User: What is the target, and where does the binder sit on it?

Advisor: It is a hexapeptide repeat-containing transferase from Sphingomonadaceae, possibly just one domain of the protein. The site is a patch of strands and flanking loops near its N-terminus.

User: The binder is a 75-residue minibinder, and these are the sequences.

Target: MTGKVIVLGPVTIVPVGGGRRIRIGERTFINNDVRFASRGGVTIGRNVQIAARVSFETATHPLSFTQGCARPSVYAPIVVEDHAWIGAGAILLPGVKIGRGAVVAAGAVVHRDVAPMTVVGGVPARFLRDVRPPSANPVQTTGTCTASDEGKRG

Starting binder: SDIIDKLSPEERKLLEELKKRVKEDFGDAPSIMDEILDYMKNQYETSKSDTVYPEVPLIDENGEITRFTFKIKKN

Co-folded model of the target and the binder:
């Protein structure tokens, strides 16, 4: 709700007016081309880094169907806790919670909660390793967990 | 960076003001400025227009938006 935030454009928000269902904590940085399908609600904590082209998808449809009917829409919120880092092109599916300090590797598709201080990646996302304590240990250089560590770092 | 070389003196002054605001808001976070500069560079490189207008919106604790809009000519 409050605090200093940067949101680089363009940003896609679906449906029109869905921005009011998005909460972003202070010192959070959101890179370009991020998409919010936000009917289910999106809450992003403080000190979060969201890389380019991340998609927040709060809507889905049930796997079962009724003959002759369109599948109904189902919504569930997405929560990203403080200090999380979501890599470029990741897709967060309805109802997932990204724990504090967790890292989602670039391109991952996250369909389950991610534990605090862990790195997940892949399609579907799976546990890769633990995040070491904040002071960035050289042995634990988290560059192995996101494309942003190898991509546009200047 | 090579995008800084494309900025007029006026736009370089604007960039310095943006750096100060980012430092105030995010602390000493050089990676944030690097991401912003990469964003501006990408807009410059991919645009077909003679002039590009990268925009960096900063949103404060009250929800008020300060927009740093750069004007960068491609020639």
């Amino acid at each position: 709700m409050t605090g200093k935030v940067i949101v680089l454009g363009p940003v896609t928000i679906v449906p029109v007016g869905g921005g009011r269902r998005i909460r972003i904590g202070e010192r959070t940085f959101i890179n370009n081309d991020v998409r919010f399908a936000s009917r289910g609600g999106v809450t992003i904590g403080r000190n979060v880094q969201i890389a380019a082209r991340v998609s927040f998808e709060t809507a889905t449809h049930p796997l079962s169907f009724t003959q002759g009917c369109a599948r109904p829409s189902v919504y569930a919120p997405i929560v990203v806790e403080d200090h999380a880092w979501i890599g470029a092109g990741a897709i967060l599916l309805p109802g997932v919670k990204i724990g504090r300090g967790a890292v989602v590797a670039a391109g991952a598709v996250v369909h389950r909660d991610v534990a605090p201080m862990t790195v997940v990646g892949g399609v579907p996302a799976r546990f890769l390793r633990d995040v070491r304590p904040p002071s960035a240990n050289p042995v634990q250089t988290t560059g192995t967990c996101t494309a942003s560590d190898e991509g546009k770092r200047g | 960076s090579d995008i800084i070389d494309k900025l007029s003196p006026e736009e370089r002054k604007l960039l310095e003001e943006l750096k100060k605001r980012v430092k105030e808001d995010f602390g000493d976070a050089p990676s944030i400025m690097d991401e912003i500069l990469d964003y501006m560079k990408n807009q410059y490189e991919t645009s077909k227009s003679d002039t590009v207008y990268p925009e960096v919106p900063l949103i404060d604790e009250n929800g008020e938006i300060t927009r740093f809009t750069f004007k960068i000519k491609k020639n």

How do they meet?

Advisor: All the structures and binding changes here are computed predictions, not observations. The target offers a strand from Lys4 to Leu8, another carrying Thr28 and Phe29, and loop residues including Gly9, Arg27 and Asn32. The binder brings helices 2 and 3 and its own first strand against them. A script picks the mutations, and each trial is compared with the parent, the best design so far.

User: In the first trial, do D25T, F26S and D34L together reduce the binder's affinity?

Advisor: Yes, they are predicted to reduce it. In the parent's helix 2, Asp25 rests against target Lys4, and Phe26 covers target Val5, Ile6, Arg27 and Thr28. Binder Asp34, in helix 3, has no lasting contact. The variant has no reliable pose. Trading a broad aromatic ring for a small polar serine is a likely cause, though the mutations are not separated.

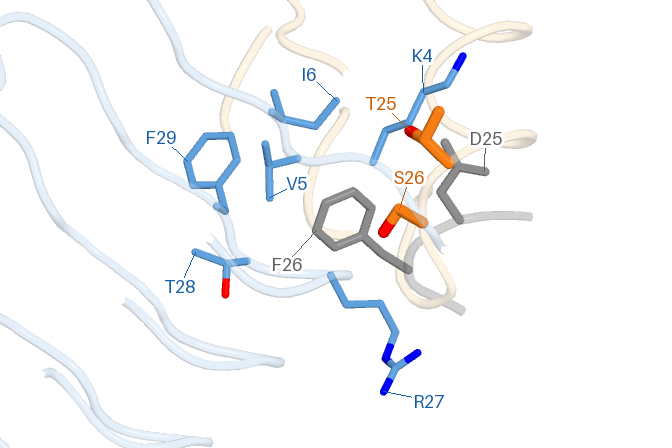
F26S and D25T near target Lys4, Val5, Ile6, Arg27 and Thr28, with old side chains gray, new ones orange and target residues blue. Throughout, dashed lines are the polar contacts of just the one model drawn; the description keeps to bonds found in a majority of the models.

User: Would L58R leave the binder binding any differently from the parent?

Advisor: Yes, more weakly, by prediction. Binder Leu58, in strand 1, lies against target Ile6, and with arginine there the complex is no longer placed with confidence. This parent seems to depend on that nonpolar pairing.

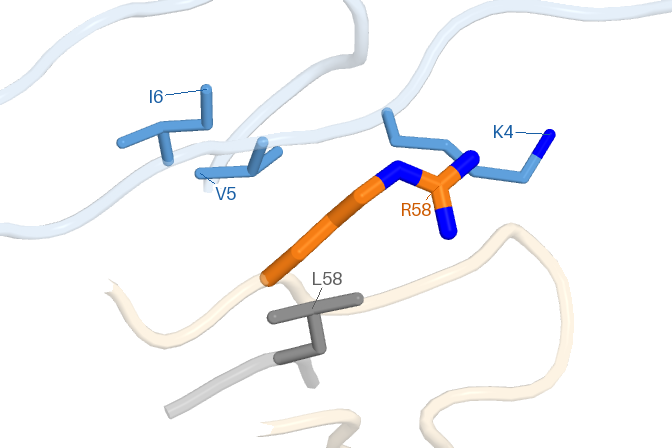
L58R beside target Lys4, Val5 and Ile6.

User: Does the I59V variant gain or lose affinity?

Advisor: Neither; predicted affinity is about the same, and the parent stays. Binder Ile59, in strand 1, touches target Val5 and hydrogen-bonds to it backbone to backbone. Valine does both too. Each is β-branched and suits a strand, so the extra carbon appears dispensable.

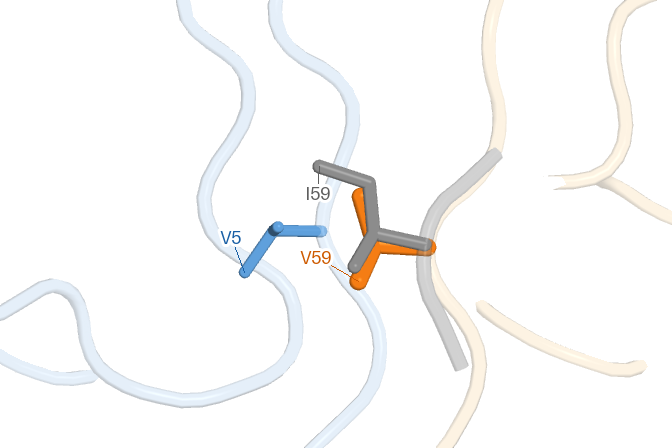
I59V at target Val5, with the old binder laid onto the new pose.

User: Before I order E35M with I59V, does the pair hurt binding?

Advisor: Yes, predicted binding suffers. Binder Glu35, in helix 3, leans on target Phe29 and hydrogen-bonds to target Asn31. Methionine cannot replace that polar link, and the variant's placement is uncertain. Since I59V is neutral alone, suspicion falls on E35M.

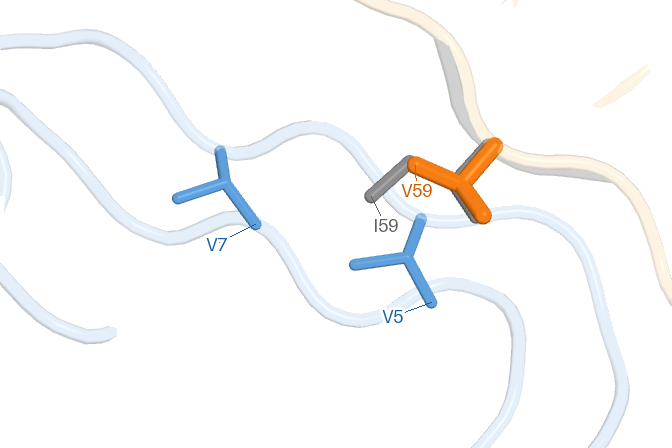
I59V near target Val5 and Val7, with the variant laid onto the parent's pose.

User: Is the variant with L58R and I59V worse at binding than the parent?

Advisor: Yes, it is predicted to be worse. These neighbours in the binder's strand normally meet target Ile6 and Val5, but no dependable pose emerges. That matches L58R alone, so valine offers no apparent rescue.

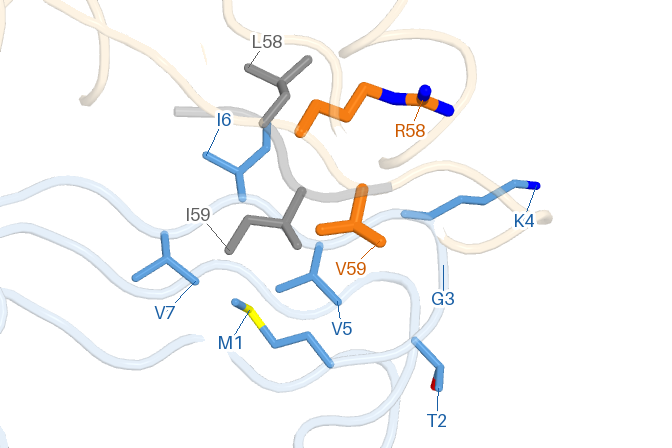
I59V and L58R along the target stretch from Met1 to Val7.

User: Does E35M by itself reduce affinity?

Advisor: Yes, predicted affinity falls, again without a trustworthy pose. Methionine could in principle lie against target Phe29, but this parent may need the glutamate's hydrogen bond to target Asn31 to hold helix 3 in position.

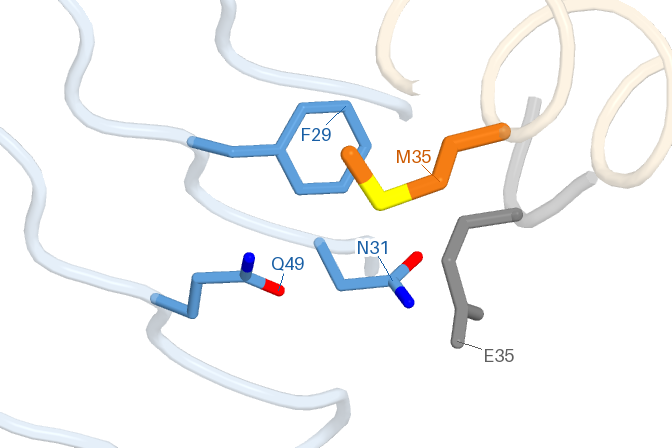
E35M near target Phe29, Asn31 and Gln49.

User: Would E35M, K48S and P57K together change how it binds?

Advisor: Yes, it is predicted to bind far more strongly, and this variant becomes the parent. Binder Pro57, in strand 1, only grazes target Val5, Ile6 and Val7. Lysine there lies against target Val7, pairs with its backbone, and hydrogen-bonds to the backbone of target Gly9. Binder Glu55 also gains a backbone bond to that glycine, binder Tyr39 settles against it, and binder Asp60 reaches target Lys4, while binder Phe26 leaves target Thr28.

Binder Met35 keeps the contact with target Phe29 but not the bond to Asn31, and binder loop position 48 has no steady contact either way. Proline lacks the amide hydrogen used in strand pairing, so its removal plausibly lets the strands zip together, although P57K is not isolated.

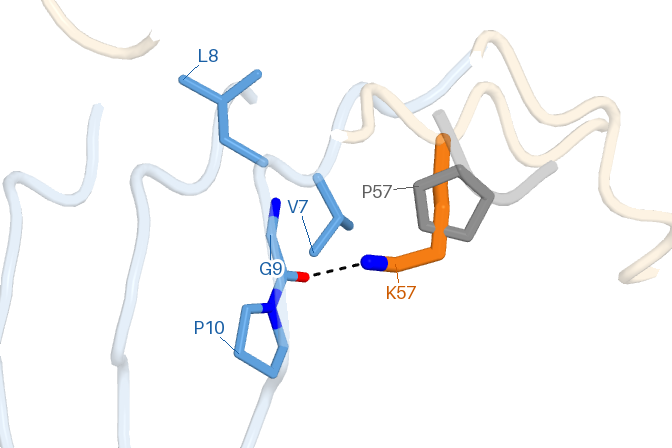
P57K beside target Val7, Leu8, Gly9 and Pro10.

User: Does adding V22P and E61L gain or lose affinity?

Advisor: It loses a great deal of predicted affinity. Binder Val22, in helix 2, brushes target Ile6, whereas the proline brushes target Thr2. Binder Glu61, in a loop, forms a salt bridge with target Lys4, whereas leucine only skims target Glu26.

The pose shifts: binder Arg21 now engages target Lys4 and Arg27, but binder Asp25 and Phe26 lose target Lys4, and the ring also loses target Val5. Either a helix disrupted by proline or the missing charge pair could be responsible.

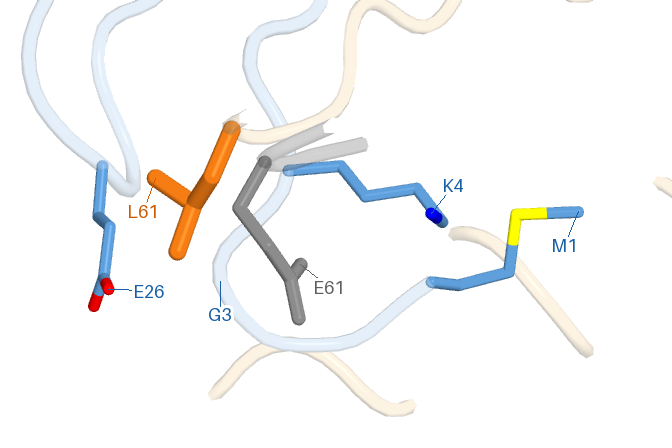
E61L near target Met1, Gly3, Lys4 and Glu26.

User: If I order A29D, M35L and Y39W together, does binding suffer?

Advisor: Yes, badly, according to the prediction. All lie in the binder's helix 3. Asp29 makes a salt bridge with target Arg27 where alanine had no steady partner, and Leu35 keeps methionine's contact with target Phe29. Trp39 still meets target Leu8 and Gly9 and bonds to target Asn31, but lacks tyrosine's contact with target Asn32 and its hydrogen bond to the Gly9 backbone. Binder Asp60 also leaves target Lys4. Tyrosine may simply fit this corner better, and the new salt bridge does not save the combination.

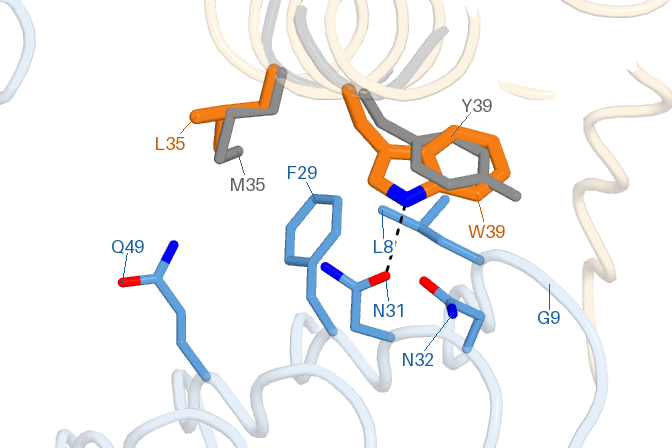
Y39W and M35L near target Leu8, Gly9, Phe29, Asn31 and Asn32, with the old binder laid onto the new pose.

User: Is the variant with F26S and Y39S worse than the parent?

Advisor: Yes, it is predicted to be far worse, with no credible pose. Binder Phe26 spans target Lys4, Val5, Ile6 and Arg27, while binder Tyr39 covers target Leu8, Gly9 and Asn32. Serine is probably too small to fill either space, though their separate costs are unknown.

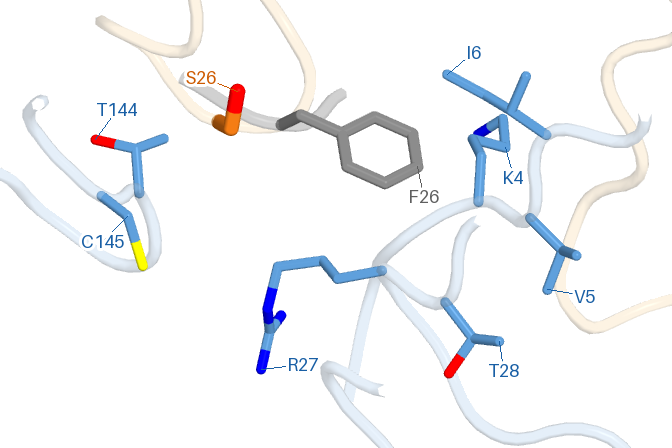
F26S near target Lys4, Val5, Ile6 and Arg27, with the variant laid onto the parent's pose.

User: Do D25Q and I36K reduce affinity?

Advisor: Yes, sharply in the prediction, and the binder finds no settled placement. Glutamine removes the negative charge of binder Asp25 beside target Lys4. Lysine puts a positive charge where binder Ile36, in helix 3, meets the ring of target Phe29. Either could be costly.

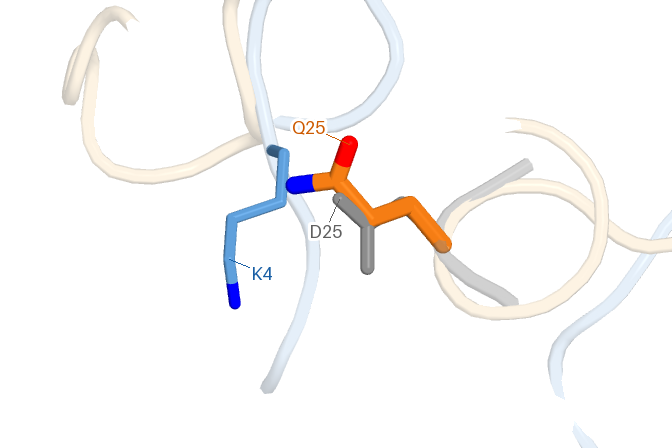
D25Q beside target Lys4, with the variant laid onto the parent's pose.

User: Would P30K, E61D and E64K make any difference to binding?

Advisor: Yes, it is expected to bind more weakly. Binder Pro30, in helix 3, touches target Ala147, while lysine has no steady partner. Binder Asp61 rests by target Gly3 instead of making glutamate's salt bridge with target Lys4, and binder Phe26 loses target Val5. Binder position 64, in strand 2, makes no lasting contact either way. Aspartate may keep the charge but lack the reach.

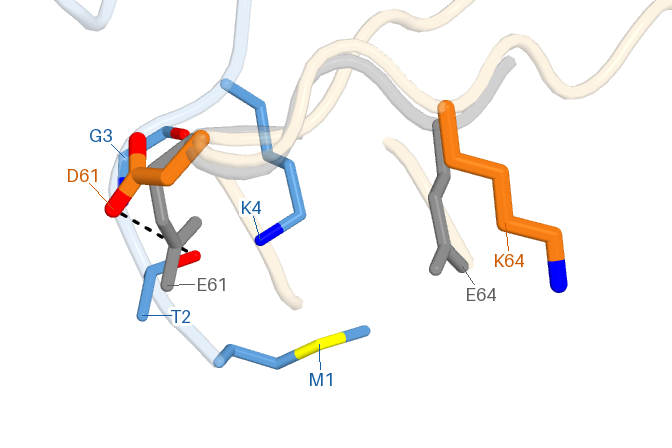
E61D and E64K with target Met1, Thr2, Gly3 and Lys4.

User: On the present parent, does L58R gain or lose affinity?

Advisor: It gains predicted affinity and is carried forward. Like leucine, binder Arg58 lies against target Ile6, presumably through its nonpolar stem. Binder Val56 now meets that isoleucine too, binder Phe26 regains target Thr28, and the backbone of binder Asp25 bonds to target Arg27. Meanwhile, binder Phe26 gives up target Lys4 and Val5, and binder Asp60 loses target Lys4.

The same mutation weakens the starting design's predicted binding. Perhaps the longer strand pairing now holds the binder firmly enough to accommodate arginine.

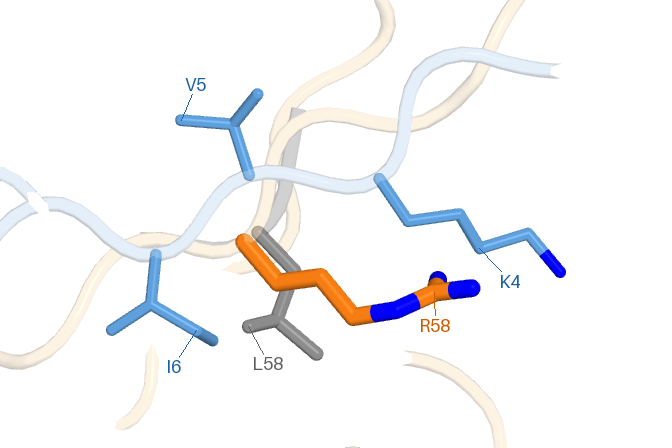
L58R next to target Lys4, Val5 and Ile6.

User: Before D25I and A29F go on the order sheet, do they hurt binding?

Advisor: Yes, modelled binding suffers. Binder Ile25 touches target Lys4, Ile6 and Arg27, but the aspartate's charge and the backbone bond to that arginine are gone. Binder Phe29, unlike alanine, reaches target Cys145, Ala147, Ser148 and Asp149, and binder Phe26 picks up target Phe29. Broader contact does not help here, perhaps because it comes at the expense of polar interactions.

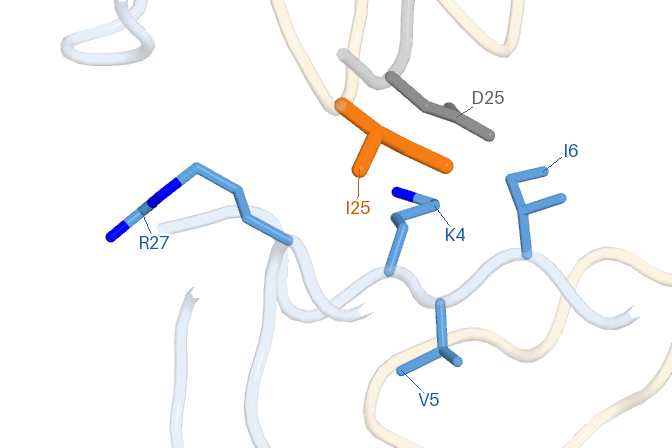
D25I near target Lys4, Val5, Ile6 and Arg27.

User: Is the variant with I36K and K57Q a worse binder than the parent?

Advisor: Yes, far worse by prediction, and its pose is unreliable. In the parent, binder Ile36 meets target Phe29, and binder Lys57 engages target Val7 and Gly9. Glutamine should still permit backbone pairing. I36K appears in an earlier steep loss too, making it the likelier cause, though it is not tested alone.

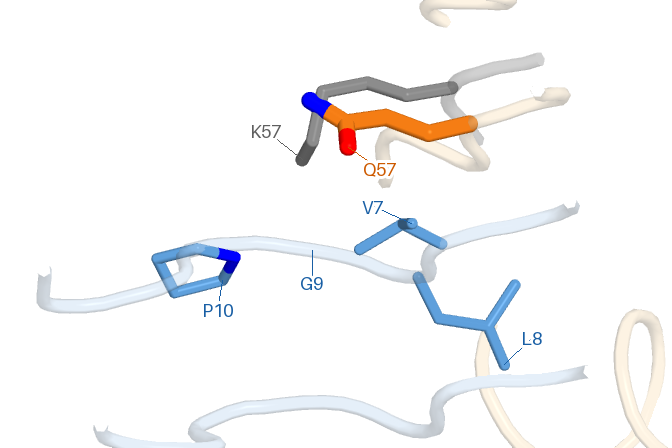
K57Q near target Val7, Leu8, Gly9 and Pro10, with the variant laid onto the parent's pose.

User: Do G27A, D28E and V56T reduce affinity?

Advisor: Yes, the predicted drop is large, and no convincing pose remains. In the binder's loop, Gly27 just grazes target Arg27, and Asp28 has no steady contact. Binder Val56, in strand 1, sits against target Ile6 and Leu8. Threonine has a similar shape but brings a hydroxyl into that greasy patch. Losing glycine could also strain the loop.

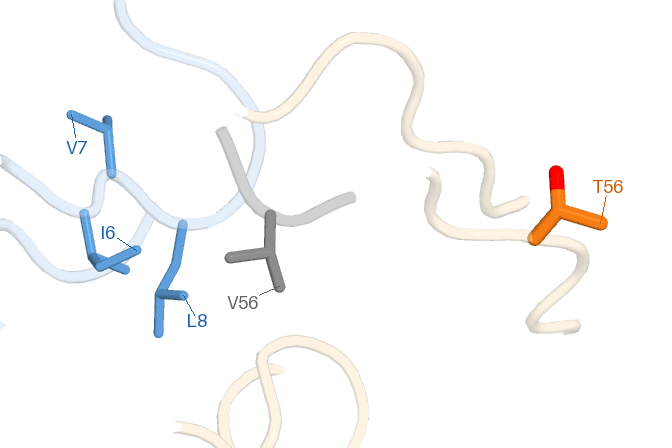
V56T beside target Ile6, Val7 and Leu8, with the variant laid onto the parent's pose.

User: Would R12K bind any differently?

Advisor: No, essentially no differently in the prediction, so the parent stays. Binder position 12, in helix 2, has no steady target contact with either residue, and the positive charge is preserved.

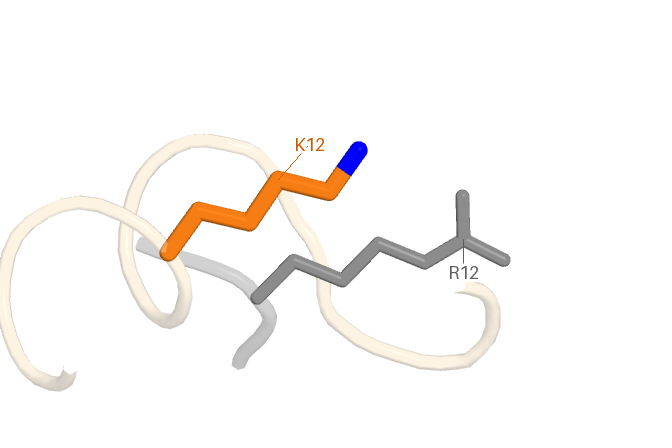
R12K, with no target residue close enough to be drawn.

User: With P30K and K57I, does the binder gain or lose affinity?

Advisor: It gains predicted affinity and becomes the parent. Binder Ile57 keeps the backbone pairing and side-chain contact with target Val7, though not lysine's bond to target Gly9. Neither proline nor lysine at binder position 30 has a steady contact here. Binder Asp25 loses its backbone bond to target Arg27, and binder Ile36 leaves target Phe29.

The contacts alone don't explain the gain. Isoleucine's preference for strands and its nonpolar match with valine may help, but P30K could contribute too.

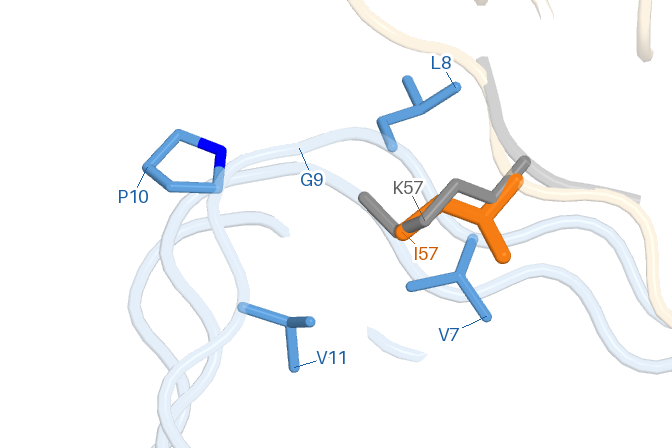
K57I beside target Val7, Leu8, Gly9, Pro10 and Val11.

User: Which design is best overall?

Advisor: That last variant, which carries P30K, E35M, K48S, P57I and L58R relative to the start. It is predicted to bind far better than the starting design, with a confidently modelled interface.

Final binder: SDIIDKLSPEERKLLEELKKRVKEDFGDAKSIMDMILDYMKNQYETSSSDTVYPEVIRIDENGEITRFTFKIKKN

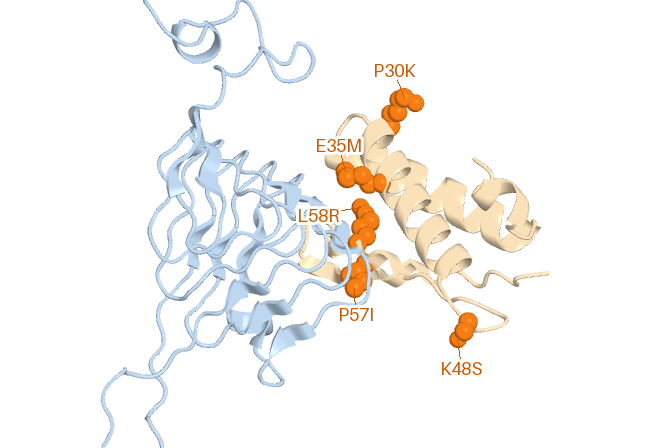
The whole final complex, with the target pale blue, the binder pale orange and side chains that differ from the start as orange spheres.

User: So what does this target want from a binder?

Advisor: The predictions favor a strand, binder residues 55 to 60, paired backbone to backbone with target Lys4, Val5, Val7 and Gly9. Along it they favor nonpolar Val56 against target Ile6 and Leu8, isoleucine rather than proline at 57, and a β-branched hydrophobic residue at 59. Arg58 against target Ile6 is favored only in the design with the extended pairing.

From the binder's helices, they favor aromatic Phe26 over target Ile6, Arg27 and Thr28, and Tyr39 at target Leu8, Gly9 and Asn32. Binder Ile32 and Met35 cover target Phe29, though methionine is disfavored on its own in the starting design. Acidic Asp25 and Glu61 on the binder suit target Lys4.

Judging from combined mutations, the predictions argue against shrinking the aromatics, tryptophan at binder position 39, lysine at 36, a polar residue at 56, proline at 22, and removing or shortening the acids near target Lys4.